Substitutions in a minibinder against an Fe2OG dioxygenase domain-containing protein

The target was an Fe2OG dioxygenase domain-containing protein from the Alteromonas/Salinimonas group, possibly a single domain of it, with this sequence: MKNFWNKDLNFDEIKSNFAKDGKVRVNKVLDFEFAALSFQALNERVEFDTAMFVDGKNAVMSKKEWTELEDTQRQQIYFNLMENAAMGNGFSYGRKYITAEEKDPFLLNFYKIVNSKELLDVVSNITGINDINYASMQATKYIPGQFLTRHRDDVQSEGRKLAYVFNLSPEWHPDWGGLLQFFKEDGETLESWTPSFNTLSLFDVKHIHSVTYLTPFAKKPRYALTGWFGTR

The site was a helical surface and its neighbouring loops, where hydrophobic side chains lay among acidic ones. The starting design was a 77-residue minibinder: ASERDRTRFYEDLIFIAAKHFVKAAQTDDEEEKQRILDRMDAEKQALIARYPGALTDEEIEEVIERFARRFEEGFSQ

Computed backbone of the complex, before any changes:
Amino acid sequence: MKNFWNKDLNFDEIKSNFAKDGKVRVNKVLDFEFAALSFQALNERVEFDTAMFVDGKNAVMSKKEWTELEDTQRQQIYFNLMENAAMGNGFSYGRKYITAEEKDPFLLNFYKIVNSKELLDVVSNITGINDINYASMQATKYIPGQFLTRHRDDVQSEGRKLAYVFNLSPEWHPDWGGLLQFFKEDGETLESWTPSFNTLSLFDVKHIHSVTYLTPFAKKPRYALTGWFGTR
Amino acid sequence: ASERDRTRFYEDLIFIAAKHFVKAAQTDDEEEKQRILDRMDAEKQALIARYPGALTDEEIEEVIERFARRFEEGFSQ
Repeated sequence: MKNFWNKDLNFDEIKSNFAKDGKVRVNKVLDFEFAALSFQALNERVEFDTAMFVDGKNAVMSKKEWTELEDTQRQQIYFNLMENAAMGNGFSYGRKYITAEEKDPFLLNFYKIVNSKELLDVVSNITGINDINYASMQATKYIPGQFLTRHRDDVQSEGRKLAYVFNLSPEWHPDWGGLLQFFKEDGETLESWTPSFNTLSLFDVKHIHSVTYLTPFAKKPRYALTGWFGTR
Repeated sequence: ASERDRTRFYEDLIFIAAKHFVKAAQTDDEEEKQRILDRMDAEKQALIARYPGALTDEEIEEVIERFARRFEEGFSQ
């Protein structure tokens, strides 16, 4: 890939901003043509499963499985999701893991770029975290009624250090929801970031965060290429 | 044209080109390819009407040709 980063990025500024509190939002992060093609891949070529927290456990449901349920079964799942969310737990969103086995050449190339030495060295320099040596990746899609409640991403067995979100939803309006929110330990809201097209969210896995509920009046899906950088 | 209009035009033009060239590359049917490219031209003309003079004709063609070259190099595979 010849052009990944926007040529106008100031990496020293990004580094300085990350140093303040272990998170940074970078506007216009990718080459714009590359970002537009990334959106086309997500919008037209990815089949998403729904990842959810139902009946006290993580579950994954394909579109076919969802469609084949009876109406009462779908209503019961929705009720369980809402009850859990009211207590501050759970999630529902579209997900597709992207690995070295990915068949879409564009998405495989993206995966290879985020795992390249050059990209991983940039992340280490920006964050001051030495030995970043891998990236996991998934495509995500939120539609109206979907959400991710407050949590941390720090899974010690995976060696996660940083979460990253390449936001790829053109013309996102903040009132539609889907905001990345950060919190104090006591639940006080600290910051709320609109997932504006071609913006990177990069943050230490220590940060408590959520993706806010997509409202019924959201006109478009919220798309991202996201995952974790870490040491293993 | 304002700098905001110029930026919005450029970005919308990129989205139009990305959408239609990717679709055109996914078919071997020459009539269907031509229909897709005709739709692209229609969307391009609507964009020009919305932001008159935001980019020059030369600037617009440079974007379109850049995407056309990407097709020839097998981008759509």

On the binder's helix 1, E11, I14 and F15 gathered around target F32. On helix 3, R66, F67, R70 and F75 covered target E33, L37 and F106. Each candidate was made from the best design so far, the incumbent, and compared with it. Nothing was measured in a lab: every structure and every effect was a computed prediction.

E11D appeared detrimental to predicted binding and was not kept. Both glutamate and aspartate at this helix 1 position rested against target F32. The charge was unchanged, so the shorter side chain may have covered the aromatic ring less well. New contacts from binder A18 to target A36 and from binder F71 to target L37 did not compensate.

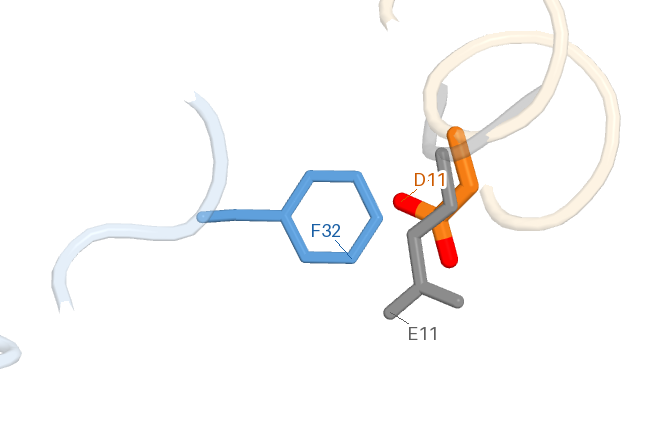
E11D is shown beside target F32, with the old side chain in gray, the new one in orange and the target in blue. Dashes in these pictures mark polar contacts in a single prediction; only those that persist from model to model count as bonds in the text.

Carrying K19R, the binder was about level with the incumbent in modelled binding. Lysine on helix 1 only grazed target Q40, and arginine brushed both Q40 and E44. Exchanging one positive side chain for another seemed to matter little at such a loose contact, and K19 stayed.

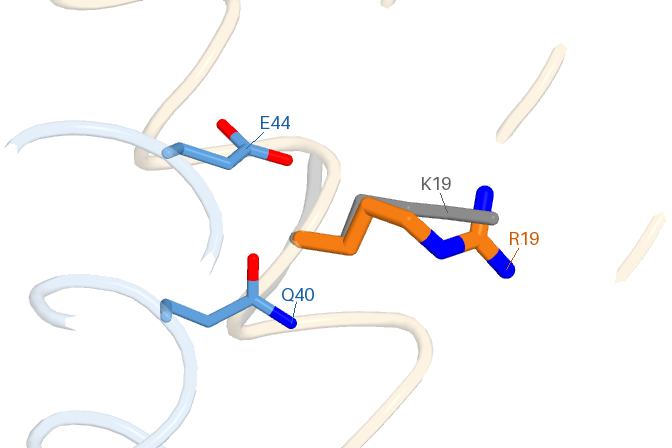
K19R is shown with target Q40 and E44.

With R66H, predicted binding held roughly steady. Arginine on helix 3 had lain against target E33 and formed a salt bridge with it. Histidine kept the packing and offered a hydrogen bond instead, apparently an adequate exchange. The incumbent retained R66.

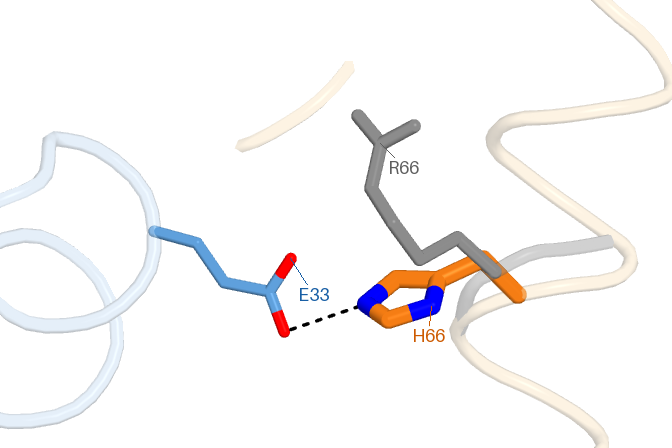
R66H is shown next to target E33.

In silico, the affinity of I14W/R66P fell far below the incumbent's. Binder I14 had sat against target F32 and E33, and binder R66 had paired with E33, but the candidate could not be placed reliably on the target. Tryptophan may have crowded the interface, and proline may have disrupted helix 3. Their effects could not be separated, and neither was kept.

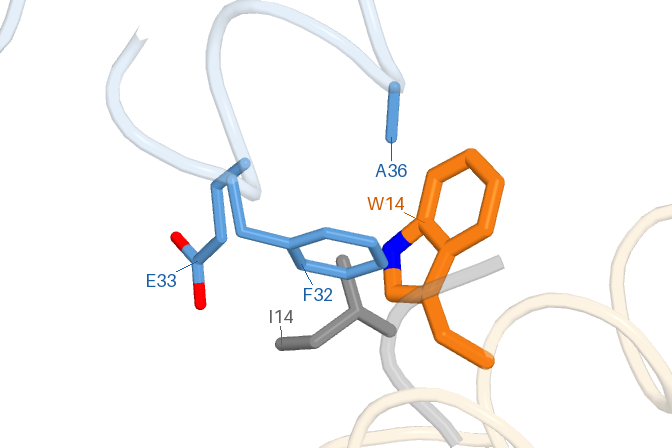
I14W is shown with target F32, E33 and A36.

The predicted consequence of I14K was greatly weakened binding, so I14 stayed. No dependable bound arrangement emerged for this candidate either. Since isoleucine had nestled against target F32 and E33, a plausible reason was the cost of partly burying a charge beside an aromatic ring, even with an acidic residue nearby.

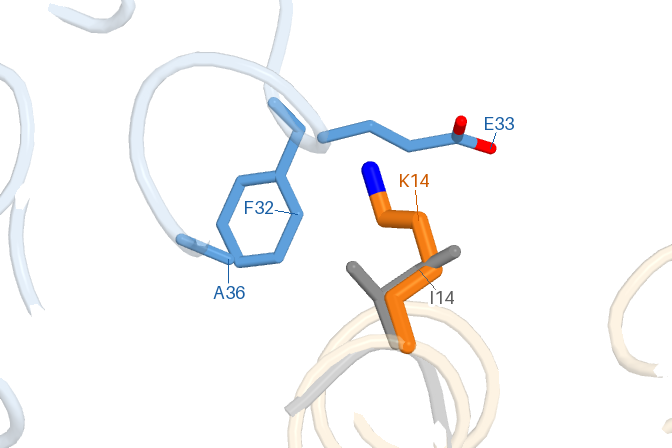
The I14K variant is laid onto the earlier design's pose, with target F32, E33 and A36.

Relative to the incumbent, F71V was predicted to bind far better, and it became the new incumbent. Phenylalanine on helix 3 had made no consistent target contact, and valine only skimmed target L37, so direct contacts did not explain the gain. Nearby, binder R70 left L37, reached target N3 and formed a salt bridge with target D31, while binder R66 lost its packing against target E33. Removing the bulky ring may have let helix 3 settle differently.

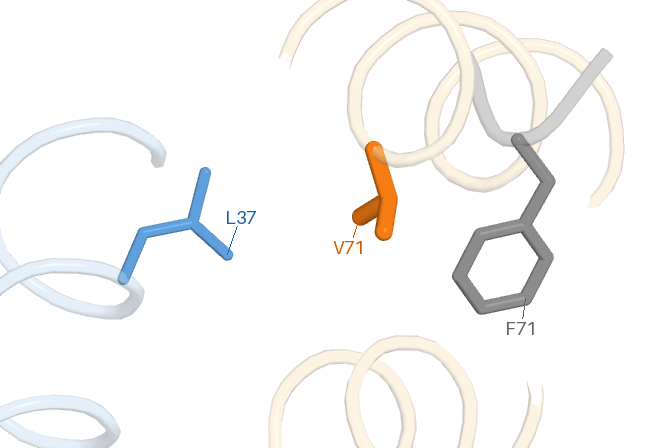
F71V is shown near target L37, with the old binder laid onto the new pose.

R8D/F67W appeared highly detrimental to computed binding and was dropped. R8 on helix 1 had formed a salt bridge with target E171, whereas aspartate, with the same charge as that partner, made no lasting contact. Tryptophan at binder position 67 still met target E33 and L37, but binder R70 lost its packing against target N3. The charge reversal, the larger ring or both could have been responsible.

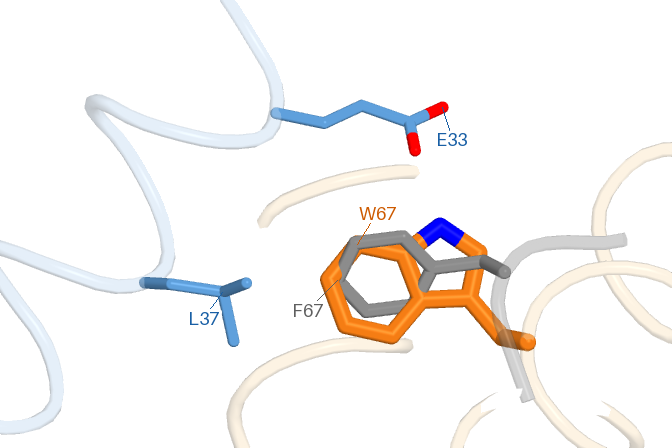
F67W is shown with target E33 and L37.

Carrying E11V/V71I, the binder was severely impaired in predicted binding, and the incumbent stood. Valine at binder position 11 still touched target F32, and isoleucine at 71 met target L37 more fully than valine had, so the contacts did not explain the loss. Valine's weaker helix preference at 11 and the added bulk at 71 were both possible causes.

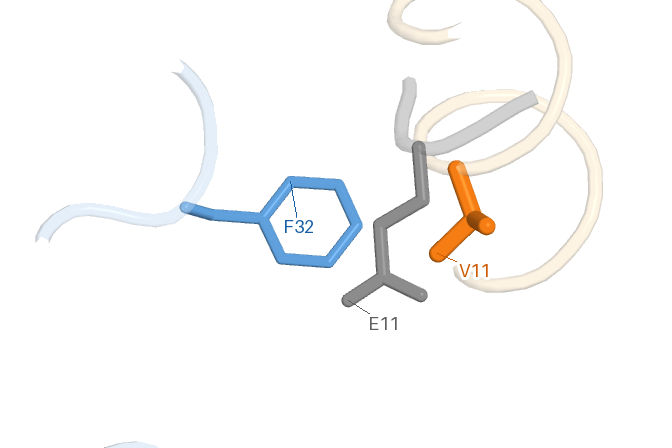
E11V is shown beside target F32.

With I14V, modelled binding weakened, and the candidate was set aside. Valine kept isoleucine's contacts with target F32 and E33, and binder A18 gained one with target A36. Being one carbon smaller, valine may have filled the space less well among the side chains that surrounded it in this incumbent.

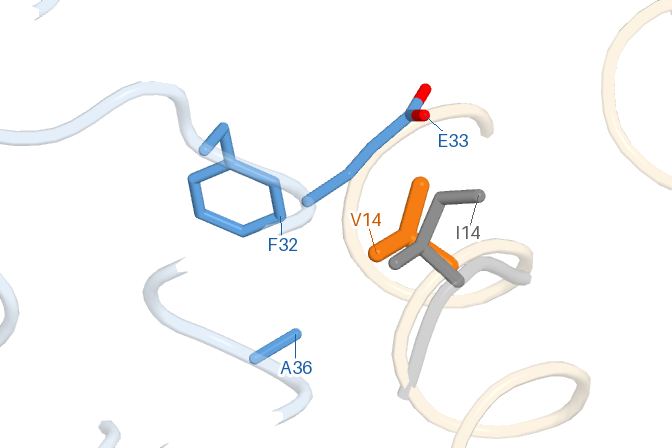
I14V is shown with target F32, E33 and A36.

The computed affinity of F15Y/R66H declined steeply relative to the incumbent, and neither substitution was kept. Binder F15 had occupied a hydrophobic patch formed by target F32, A36, F39, P170 and F197, and tyrosine lost the F39 contact. Binder H66 traded a salt bridge to target E33 for a hydrogen bond, while binder Y10 lost its own hydrogen bond to E33. R66H alone had been neutral, albeit in an earlier background, so the likelier cause was the tyrosine hydroxyl entering a nonpolar patch.

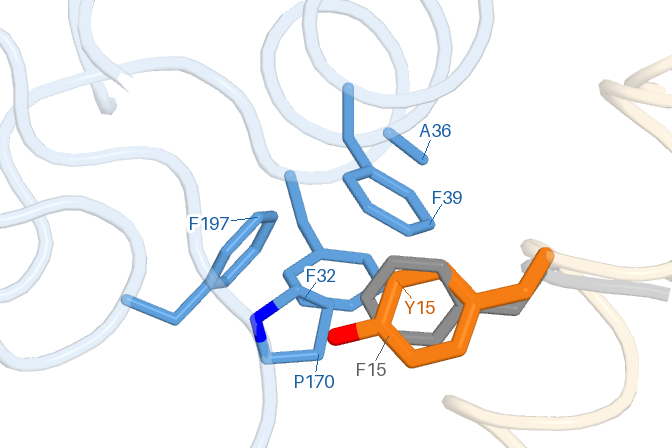
F15Y is shown among target F32, A36, F39, P170 and F197.

The expected consequence of V22G/R70N was much weaker binding, and the incumbent remained. Glycine on helix 1 gave up valine's contact with target Q40 and may also have loosened the helix. Binder R70 had formed salt bridges with target D31 and E33 and a hydrogen bond to the backbone of target N3, whereas the shorter, neutral asparagine only hydrogen-bonded to E33. Either substitution could have contributed, and new contacts from binder V71 and F75 did not make up the loss.

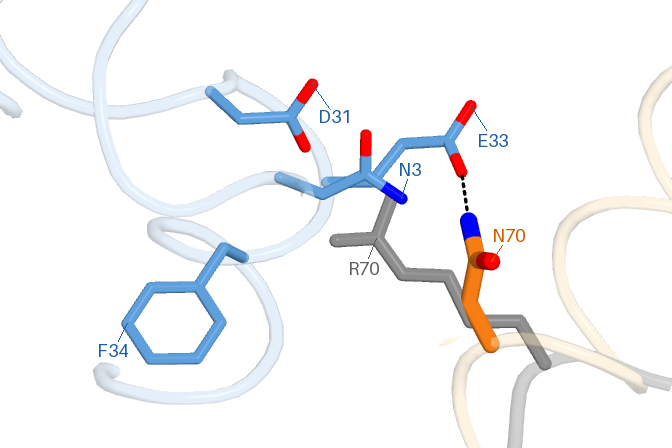
R70N is shown with target N3, D31, E33 and F34.

Relative to the incumbent, D12K/K23R probably bound better, according to the prediction, and both substitutions were carried forward alongside F71V. Binder D12 had placed a negative charge near target E171, and lysine turned that likely repulsion into a salt bridge. Farther along helix 1, K23 had hardly reached target E44, whereas arginine formed a salt bridge with it. Both changes suited the acidic border of the site, though neither was tested alone.

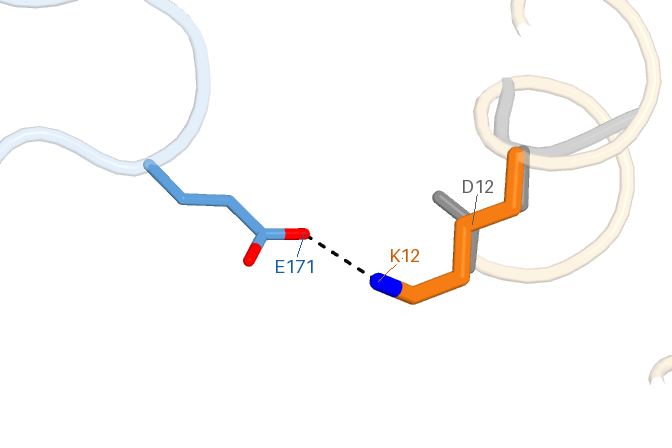
D12K is shown next to target E171.

Y10M/F67Q appeared very harmful to predicted binding and was not adopted. Binder Y10 had leaned on target E33 and hydrogen-bonded to it, while methionine made no stable contact. Glutamine at binder position 67 stayed against E33 but lost target L37, consistent with a polar amide being a poor partner for leucine. Contacts also shifted at binder K19, V22, R23 and R66, and the decline could not be assigned to one substitution.

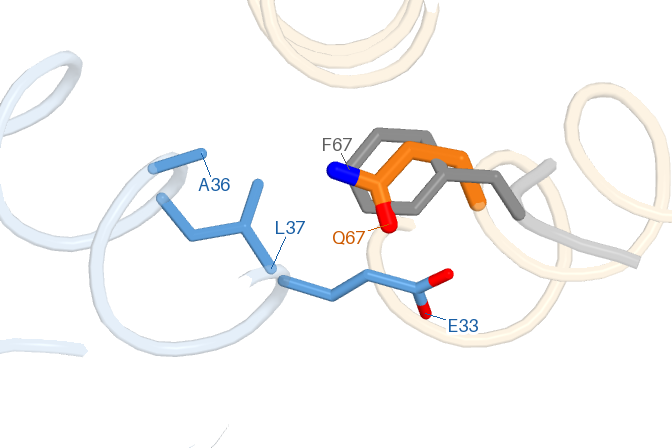
F67Q is shown with target E33, A36 and L37.

Carrying R23Y/R70S, the binder fell far behind the incumbent in modelled binding, so both arginines stayed. Tyrosine at binder position 23 lay against target E44 and hydrogen-bonded to it, but gave up the salt bridge. Serine at 70 held none of arginine's links to target N3, D31 and E33. Each substitution removed a positive charge facing acidic residues, which plausibly accounted for their joint cost.

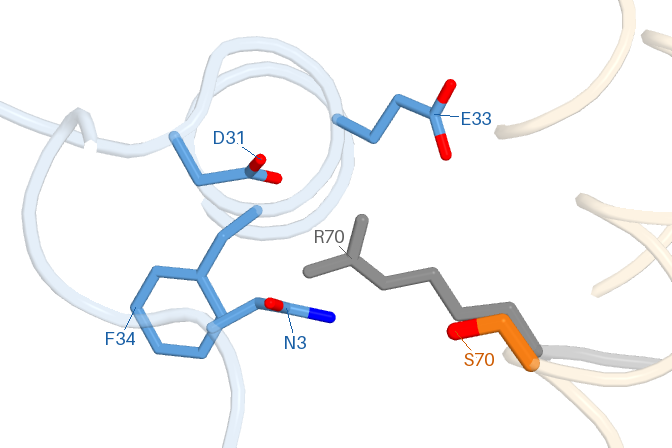
R70S is shown with target N3, D31, E33 and F34.

With E11V/R70K, predicted binding weakened sharply, and the pair was discarded. Binder V11 still met target F32. Lysine at 70 preserved the charge but made only glancing contact with target D31 and E33 and lost N3, suggesting that arginine's broad guanidinium group was needed to span them. Binder Y10 also lost its packing against E33. Because E11V had appeared in another poorly ranked pair, R70K could not take sole blame.

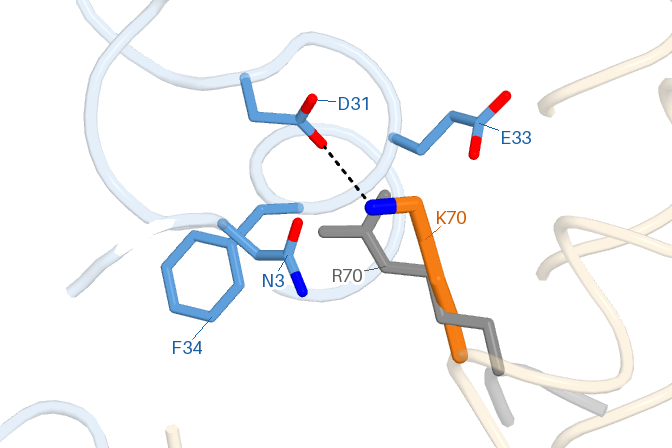
R70K is shown with target N3, D31, E33 and F34.

In silico, the affinity of Y10H declined relative to the incumbent, which kept Y10. Tyrosine had supplied both packing and a hydrogen bond to target E33, while histidine had no persistent target contact. Histidine can donate a hydrogen bond, but it probably lacked the reach to do so from this point on helix 1.

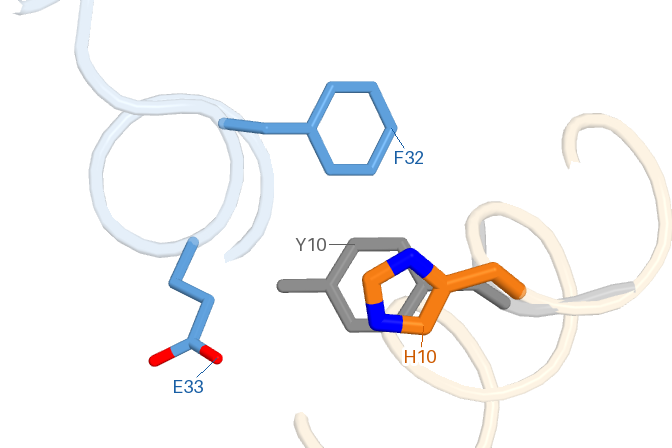
Y10H is shown with target F32 and E33.

The predicted consequence of I14V/F67M was strengthened binding, and the pair was adopted. Binder V14 retained the contacts with target F32 and E33, and M67 retained those with target E33 and L37. New packing appeared between binder Y10 and target F32, binder R66 and target E33, and binder R70 and target L37. I14V alone had been unfavorable in an earlier incumbent, which pointed to F67M or the combination. Flexible methionine may have let the helices settle closer to the target in a way that accommodated valine.

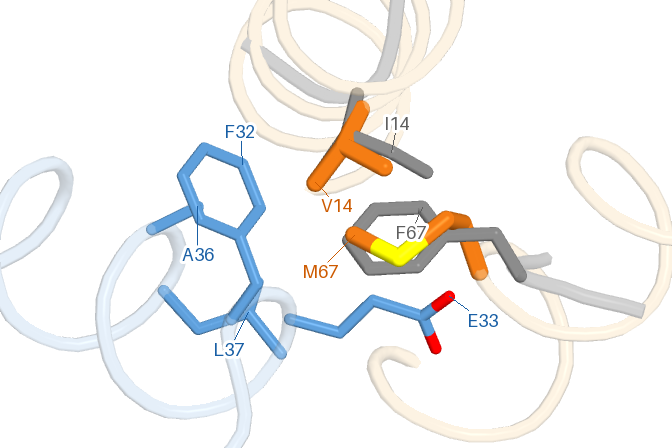
I14V/F67M is shown with target F32, E33, A36 and L37.

The best design overall carried D12K/I14V/K23R/F67M/F71V. It was predicted to bind far better than the starting design, with a confidently modelled interface. Its sequence was: ASERDRTRFYEKLVFIAAKHFVRAAQTDDEEEKQRILDRMDAEKQALIARYPGALTDEEIEEVIERMARRVEEGFSQ

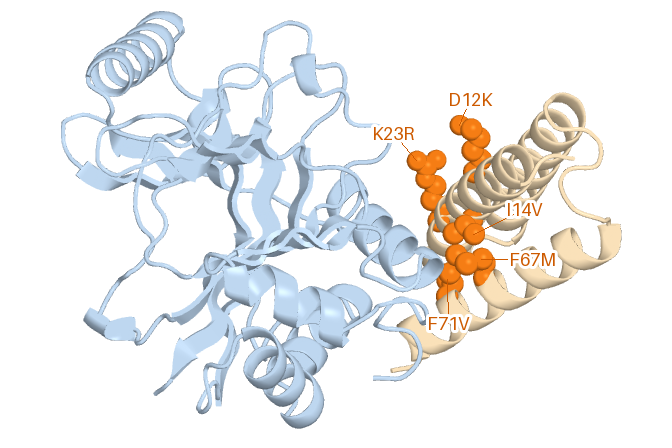
The whole final complex is shown with the target in pale blue, the binder in pale orange and the side chains that differ from the start as orange spheres.

Taken together, the predictions favored a binder with a closely fitted hydrophobic centre and positive charges around it. On helix 1, that meant phenylalanine at 15 for the patch around target F32, F39 and F197, and a branched aliphatic residue at 14, where valine came out ahead only in company with M67. Tyrosine at 10 reached target E33, and glutamate at 11 was preferred to aspartate against target F32. On helix 3, the favored choices near target L37 were a hydrophobic residue at 67, methionine in the best design, and a small valine at 71. Binder V22 against target Q40 and binder F75 against target P105 and F106 extended the interface, though their individual worth was untested.

Around that centre, the predictions favored binder K12 opposite target E171, R23 opposite target E44, and R70 spanning target N3, D31 and E33. Binder positions 19 and 66 were more tolerant, accepting arginine and histidine respectively. Single substitutions argued against lysine at 14, histidine at 10 and phenylalanine at 71. Paired substitutions argued, with less certainty about each member, against tryptophan at 14 or 67, added polarity at 15 or 67, valine at 11, an acid facing target E171, proline or glycine within the helices, and giving up arginine at 70.